User: A tryptophan near the end of the chain stands out at this site on an RNase H type-1 domain-containing protein from Brassiceae. How does a 69-residue minibinder meet it?

Target: MLVRYAESECQAWFDTNDVAQPMVQETNIANPQVISLGNICLLDGSWTTSANFSGLGWVWMDNTGNTQLMGMKNLPRRESALHSEVEALRWAMENMLQHSTCQRFGTDYKELIAMLDDPHAWPSFATELEKIETLRICFPEFSITHVPRARNQFSDFLAKNARSFHRELLFIGCSIPVWLPIPPQA

Starting binder: SLREVMKIIQEAVKSDEFDKIDVKELQKLLPDDIRIELTVDPDEGSTSLFVYAKKKGKRRPIFYLQIRQ

Computed backbone of the complex, before any changes:
Amino acid sequence: MLVRYAESECQAWFDTNDVAQPMVQETNIANPQVISLGNICLLDGSWTTSANFSGLGWVWMDNTGNTQLMGMKNLPRRESALHSEVEALRWAMENMLQHSTCQRFGTDYKELIAMLDDPHAWPSFATELEKIETLRICFPEFSITHVPRARNQFSDFLAKNARSFHRELLFIGCSIPVWLPIPPQA
Amino acid sequence: SLREVMKIIQEAVKSDEFDKIDVKELQKLLPDDIRIELTVDPDEGSTSLFVYAKKKGKRRPIFYLQIRQ
Repeated sequence: MLVRYAESECQAWFDTNDVAQPMVQETNIANPQVISLGNICLLDGSWTTSANFSGLGWVWMDNTGNTQLMGMKNLPRRESALHSEVEALRWAMENMLQHSTCQRFGTDYKELIAMLDDPHAWPSFATELEKIETLRICFPEFSITHVPRARNQFSDFLAKNARSFHRELLFIGCSIPVWLPIPPQA
Repeated sequence: SLREVMKIIQEAVKSDEFDKIDVKELQKLLPDDIRIELTVDPDEGSTSLFVYAKKKGKRRPIFYLQIRQ
């Protein structure tokens, strides 16, 4: 109940208000020498054979390169790195639907894009891909593009820290979680 | 101030004491237009923290954090 009211109020505020400003003064490093990717939600999954969790991370950036919102969470360790990437996309889409008008997504995992182009070729991911196809109905201008790993370091940082956290964790906010170090800027 | 509150939250997360945060004391450190709410769900073993600003009768979310034991 209390979590549900918070989620509903967040969506209404994001739809009618600029979400960038509540905690935003430290969220972006705008560098004129780096070409912006535009209005995009970058995402990453994090997985190892020995961890207790899969980690998921996403960062929504606006057209000027400023971070508007970010999320990190973990799940019981999924079956593979690719399963964790698919979960990261699903969760990023759920949050963009709830908190944003952003319909563009970026991944450094080319197989994720291939799966979306031909989901029937990936039967072991059928449940996960069905959730994504259902969400995709709500994104009439949905697009997902490959970005180099060098341009996806922030979501990778969030996912890795979520993977290694000692408890189940869910964070959504306008700035880096206060217990984490400053993320890589490259 | 919000910075003081965030530091207290940081130490509580680092020390694994997130469920023991005293929101009444943290609320005293915040401006009147910033609210903090803590929910403990003993059945799920989770603690959730919601920090938001009041704006024209509406809540502007600043962040949401949930940690489960």

Advisor: The binder's first helix lies against that residue, Trp179, and its neighbour Val178, while the binder's third strand pairs with the target strand beginning at Glu168. All structures and outcomes here are computed predictions, untested by experiment. Each variant is compared with the incumbent, the best design so far.

User: What does I67E do?

Advisor: Binder Ile67, on the third strand, rests against target Phe165 and Arg167. The variant scores far below the starting design. The model cannot place it reliably, perhaps because a charge suits the phenylalanine ring poorly, even with an arginine nearby.

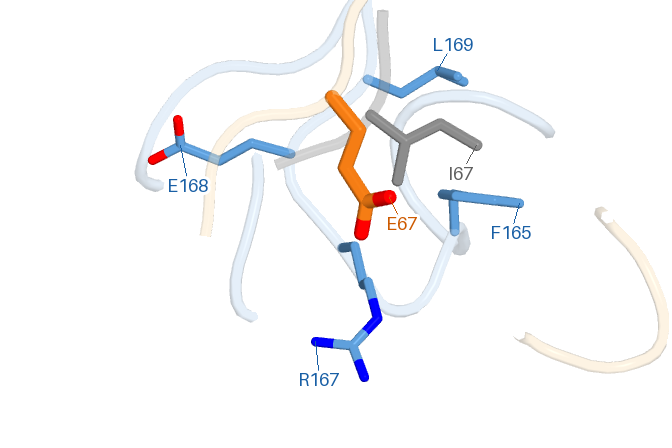
I67E overlaid on the earlier pose near target Phe165 and Arg167, with the old side chain gray, the new one orange and target residues blue. These views use one predicted model apiece and draw its polar contacts as dashes; the text follows the consensus of the predictions, so the two can differ.

User: And M6E?

Advisor: Binder Met6, in the first helix, touches target Val178. This variant scores above the start and becomes the incumbent. Glu6 keeps that contact, and the pose shifts so that binder Ile9 also meets Val178, which may explain the gain.

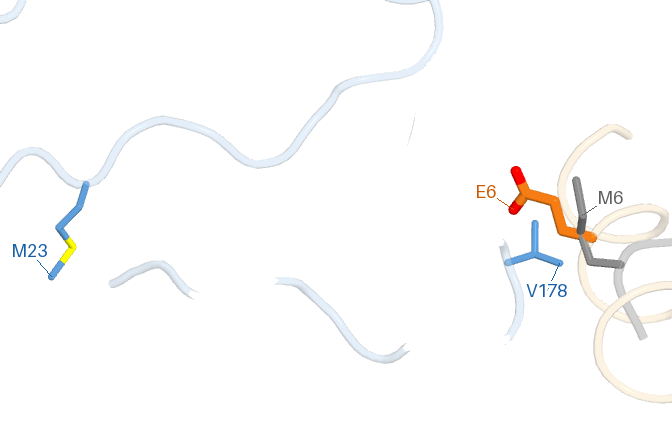
M6E with target Met23 and Val178.

User: What about R59F with I67V?

Advisor: Binder Arg59 has no steady partner, while Ile67 sits against target Phe165 and Arg167. Together the changes score below the incumbent. Phe59 finds no partner, Val67 keeps both contacts, and binder Arg60 loses a salt bridge to target Glu9. Valine may fill the space less well, but neither change is isolated.

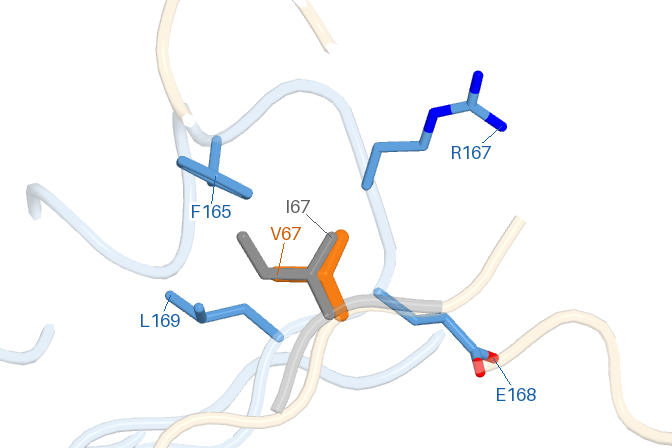
I67V beside target Phe165 and Arg167.

User: How does K55A fare?

Advisor: Binder Lys55, on the second strand, only grazes target Glu9. The result is level with the incumbent, which stays. Ala55 makes no lasting contact and binder Arg60 loses its bridge to Glu9, suggesting that neither interaction counts for much.

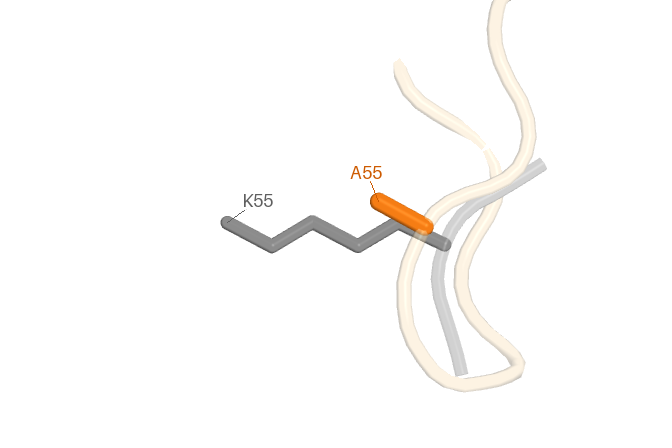
K55A, with the old binder overlaid on the new pose and no target residue near enough to draw.

User: Suppose E6V is combined with K58M?

Advisor: Binder Glu6 touches target Val178, and Lys58, on the third strand, has no regular contact. The pair scores below the incumbent. Val6 still meets Val178 in a shifted pose, and Met58 stays unengaged. Losing either charge could be responsible.

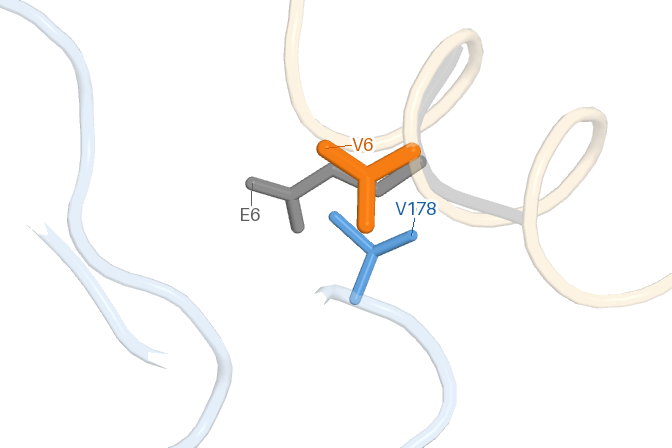
E6V near target Val178, with the old binder overlaid on the new pose.

User: What happens with I62M?

Advisor: Binder Ile62 forms a backbone hydrogen bond with target Cys174. The variant ties with the incumbent and is not kept. The pose moves, but Met62 retains the bond, as suits an interaction made by the main chain.

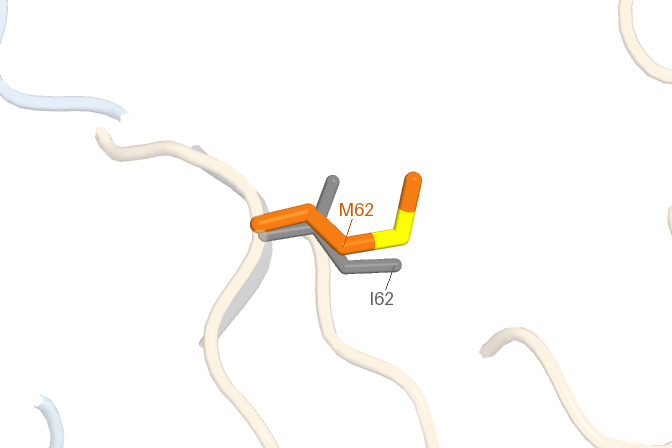
I62M, with the old binder overlaid on the new pose and no target residue within drawing range.

User: And its neighbour, F63D?

Advisor: Binder Phe63 lies against target Phe171. Aspartate there scores far below the incumbent. No dependable pose emerges, probably because a short, charged side chain cannot replace the hydrophobic contact between two rings.

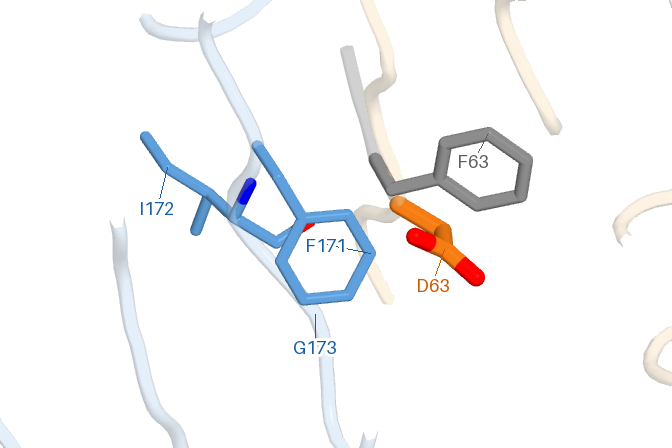
F63D beside target Phe171, Ile172 and Gly173.

User: What does R60E do?

Advisor: Binder Arg60, on the third strand, forms a salt bridge with target Glu9. Reversing the charge scores above the incumbent and is carried forward alongside Glu6. Glu60 rests against target Phe14 instead. The bridge appears dispensable, though the new contact does not clearly explain the gain.

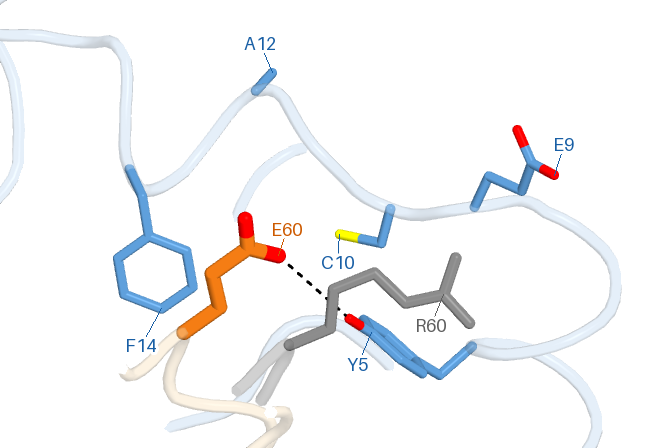
R60E among target Tyr5, Glu9 and Phe14.

User: How about Q66R?

Advisor: Binder Gln66 pairs through its backbone with target Leu170. The change scores below the incumbent. Arg66 keeps the bond and adds side-chain contact with Leu170, but the pose shifts and binder Pro61 loses target Trp13. The longer side chain may nudge the binder into a poorer fit.

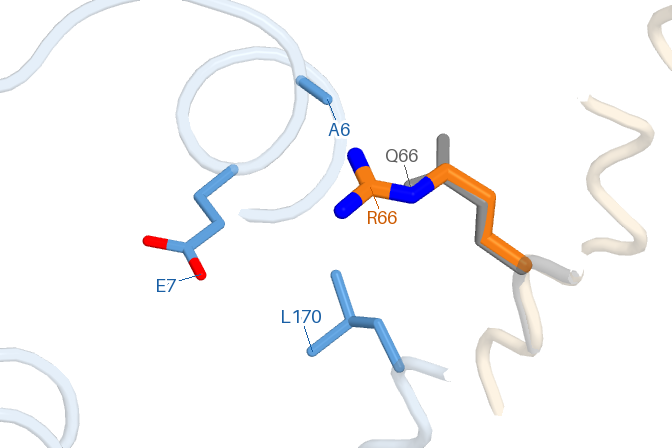
Q66R near target Ala6, Glu7 and Leu170, with the old binder overlaid on the new pose.

User: What of E6M with L65V?

Advisor: In the current incumbent, binder Glu6 touches target Val178 and hydrogen-bonds to the backbone of target Met1, Leu2 and Val3. Binder Leu65 contacts target Phe171 and Trp179. This combination scores far below the incumbent. In a shifted pose, Met6 keeps only Val178 and Val65 only Trp179. Both the lost hydrogen bonds and the thinner hydrophobic contact are plausible causes.

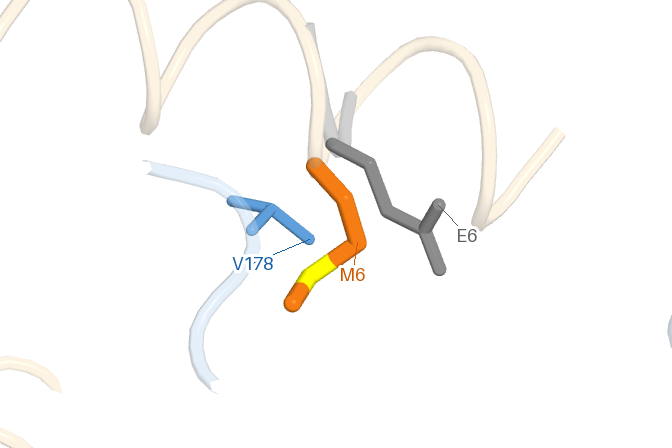
E6M near target Val178, with the old binder overlaid on the new pose.

User: And D16E with E60N?

Advisor: Binder Asp16, in a loop, hydrogen-bonds to target His166 and forms a salt bridge with Arg167, while binder Glu60 touches target Phe14. The variant lands far below the incumbent. Glu16 keeps the bridge but loses the hydrogen bond, Asn60 lets go, and the pose moves. Glutamate may be too long here, although either change could be responsible.

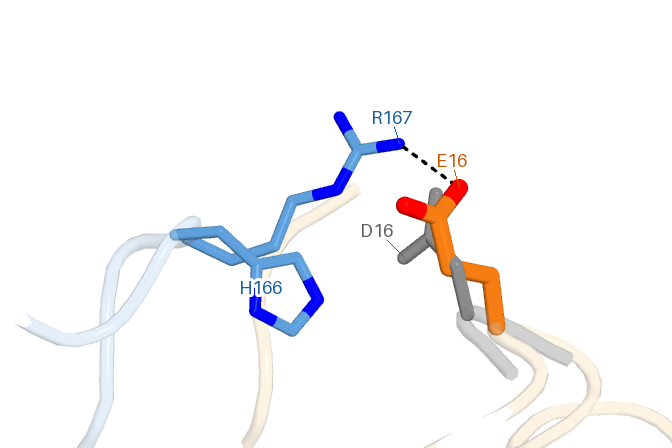
D16E beside target His166 and Arg167.

User: What happens with E6D and E60R?

Advisor: Binder Glu6 bonds to the target's first three residues, and Glu60 meets target Phe14. The pair scores above the incumbent and replaces it. Asp6 keeps those backbone bonds, Arg60 only brushes target Tyr5 and Trp13, and binder Ile67 gains target Leu169. A shorter carboxylate may hold the start of the target's helix more snugly, but the credit cannot be divided.

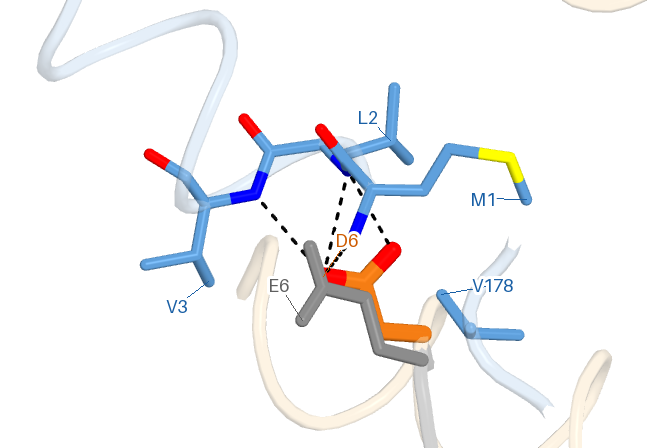
E6D with target Met1, Leu2, Val3 and Val178.

User: Then K58Q with R60E?

Advisor: Binder Lys58 now forms a salt bridge with target Asp18, and Arg60 skims target Tyr5 and Trp13. These changes score far below the incumbent. Neither new residue holds a contact, the pose shifts, and binder Asp6 loses its bond to target Met1. Since Glu60 helped earlier, the lost bridge is a suspect, though position 60 may depend on its context.

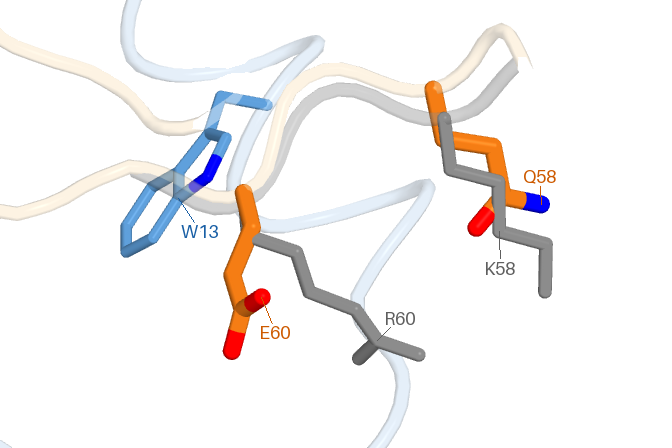
R60E and K58Q with target Trp13, and the old binder overlaid on the new pose.

User: How do D6G and L30A fare?

Advisor: Binder Asp6 bonds to the target's first three residues, and Leu30, in a loop, lightly touches target Leu2. The variant scores below the incumbent. Gly6 just reaches target Val178, Ala30 has no steady contact, and binder Leu2 and Val5 slip off target Leu2. Removing the carboxylate probably loosens this end, though L30A may contribute.

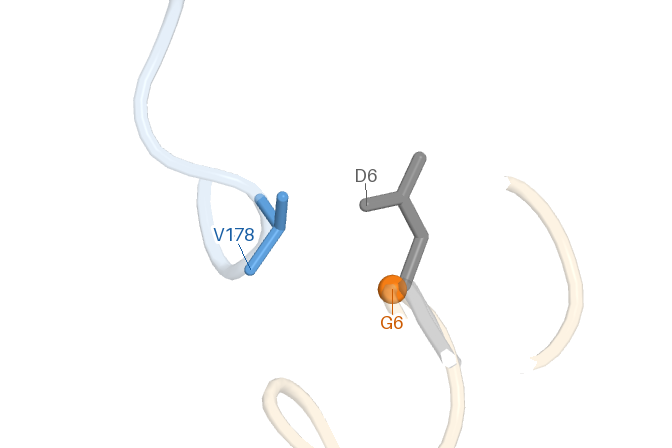
D6G near target Val178, with the old binder overlaid on the new pose.

User: What about K24D with P61I?

Advisor: Binder Lys24, in the second helix, has no steady partner, and Pro61 grazes target Ala12, Phe14, Asp15 and Cys174. The variant scores about even, so the incumbent stands. Asp24 remains unengaged and Ile61 meets target Ile172, while binder Gln10 loses its hydrogen bond to target Val178. Gain and loss may cancel.

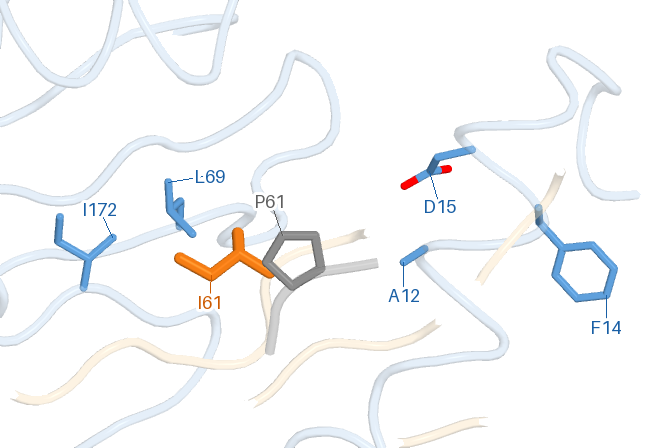
P61I near target Ala12, Phe14, Asp15 and Ile172.

User: And P61I alone?

Advisor: It replaces the same light contacts of binder Pro61. It scores on a par with the incumbent and is not adopted. Ile61 lies against target Trp13, Phe14 and Ile172, so extra hydrophobic contact here seems to add little.

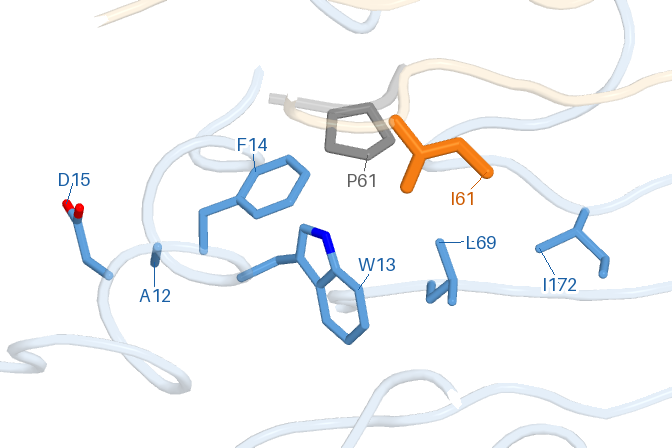
P61I among target Trp13, Phe14 and Ile172.

User: What does K14W do?

Advisor: Binder Lys14, in the first helix, leans on target Trp179. The score is essentially unchanged, and the incumbent remains. Trp14 also reaches target Phe165 and His166, but binder Gln10 and Asp16 lose hydrogen bonds and Ile67 leaves target Leu169, possibly offsetting the larger contact.

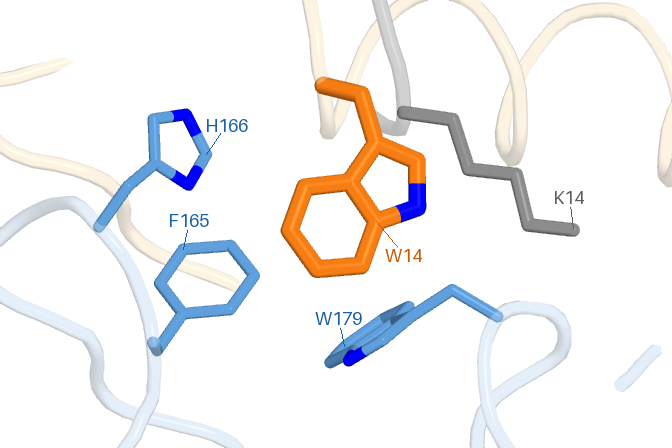
K14W beside target Phe165, His166 and Trp179.

User: Which design is best overall, and what does this target want?

Advisor: The best comes from E6D with E60R. It scores far above the start and has a confidently predicted interface. Because Arg60 is restored, its only net change is M6D.

Final binder: SLREVDKIIQEAVKSDEFDKIDVKELQKLLPDDIRIELTVDPDEGSTSLFVYAKKKGKRRPIFYLQIRQ

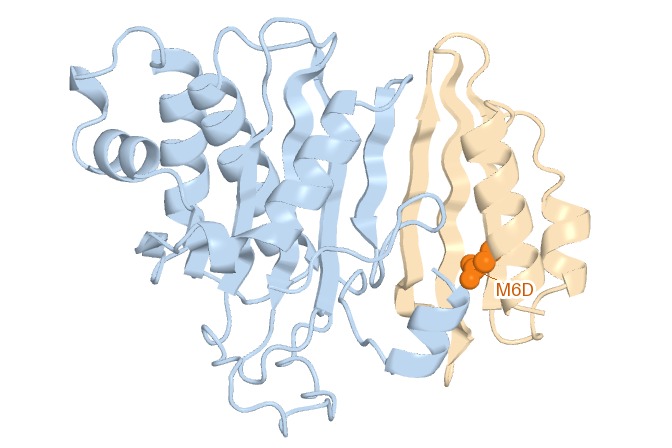
The final complex, with the target pale blue, the binder pale orange and the side chain that differs from the start shown as orange spheres.

The predictions favor an acidic residue at binder position 6, aspartate in the best design, accepting backbone hydrogen bonds from target Met1, Leu2 and Val3. They also favor a strand paired through binder residues 62, 64, 66 and 68, with hydrophobic Phe63, Leu65 and Ile67 covering target Phe171, Trp179 and Phe165. Binder Gln10, Val13 and Lys14 surround target Trp179 in the best design. On less direct evidence, keep binder Asp16 for target His166 and Arg167, and binder Lys58 for target Asp18.

Avoid acidic residues at binder positions 63 and 67 and arginine at 66, and be wary of shrinking 65 or 67. The substitutions tried at 14, 55, 61 and 62 make little predicted difference, and position 60 shows no consistent preference.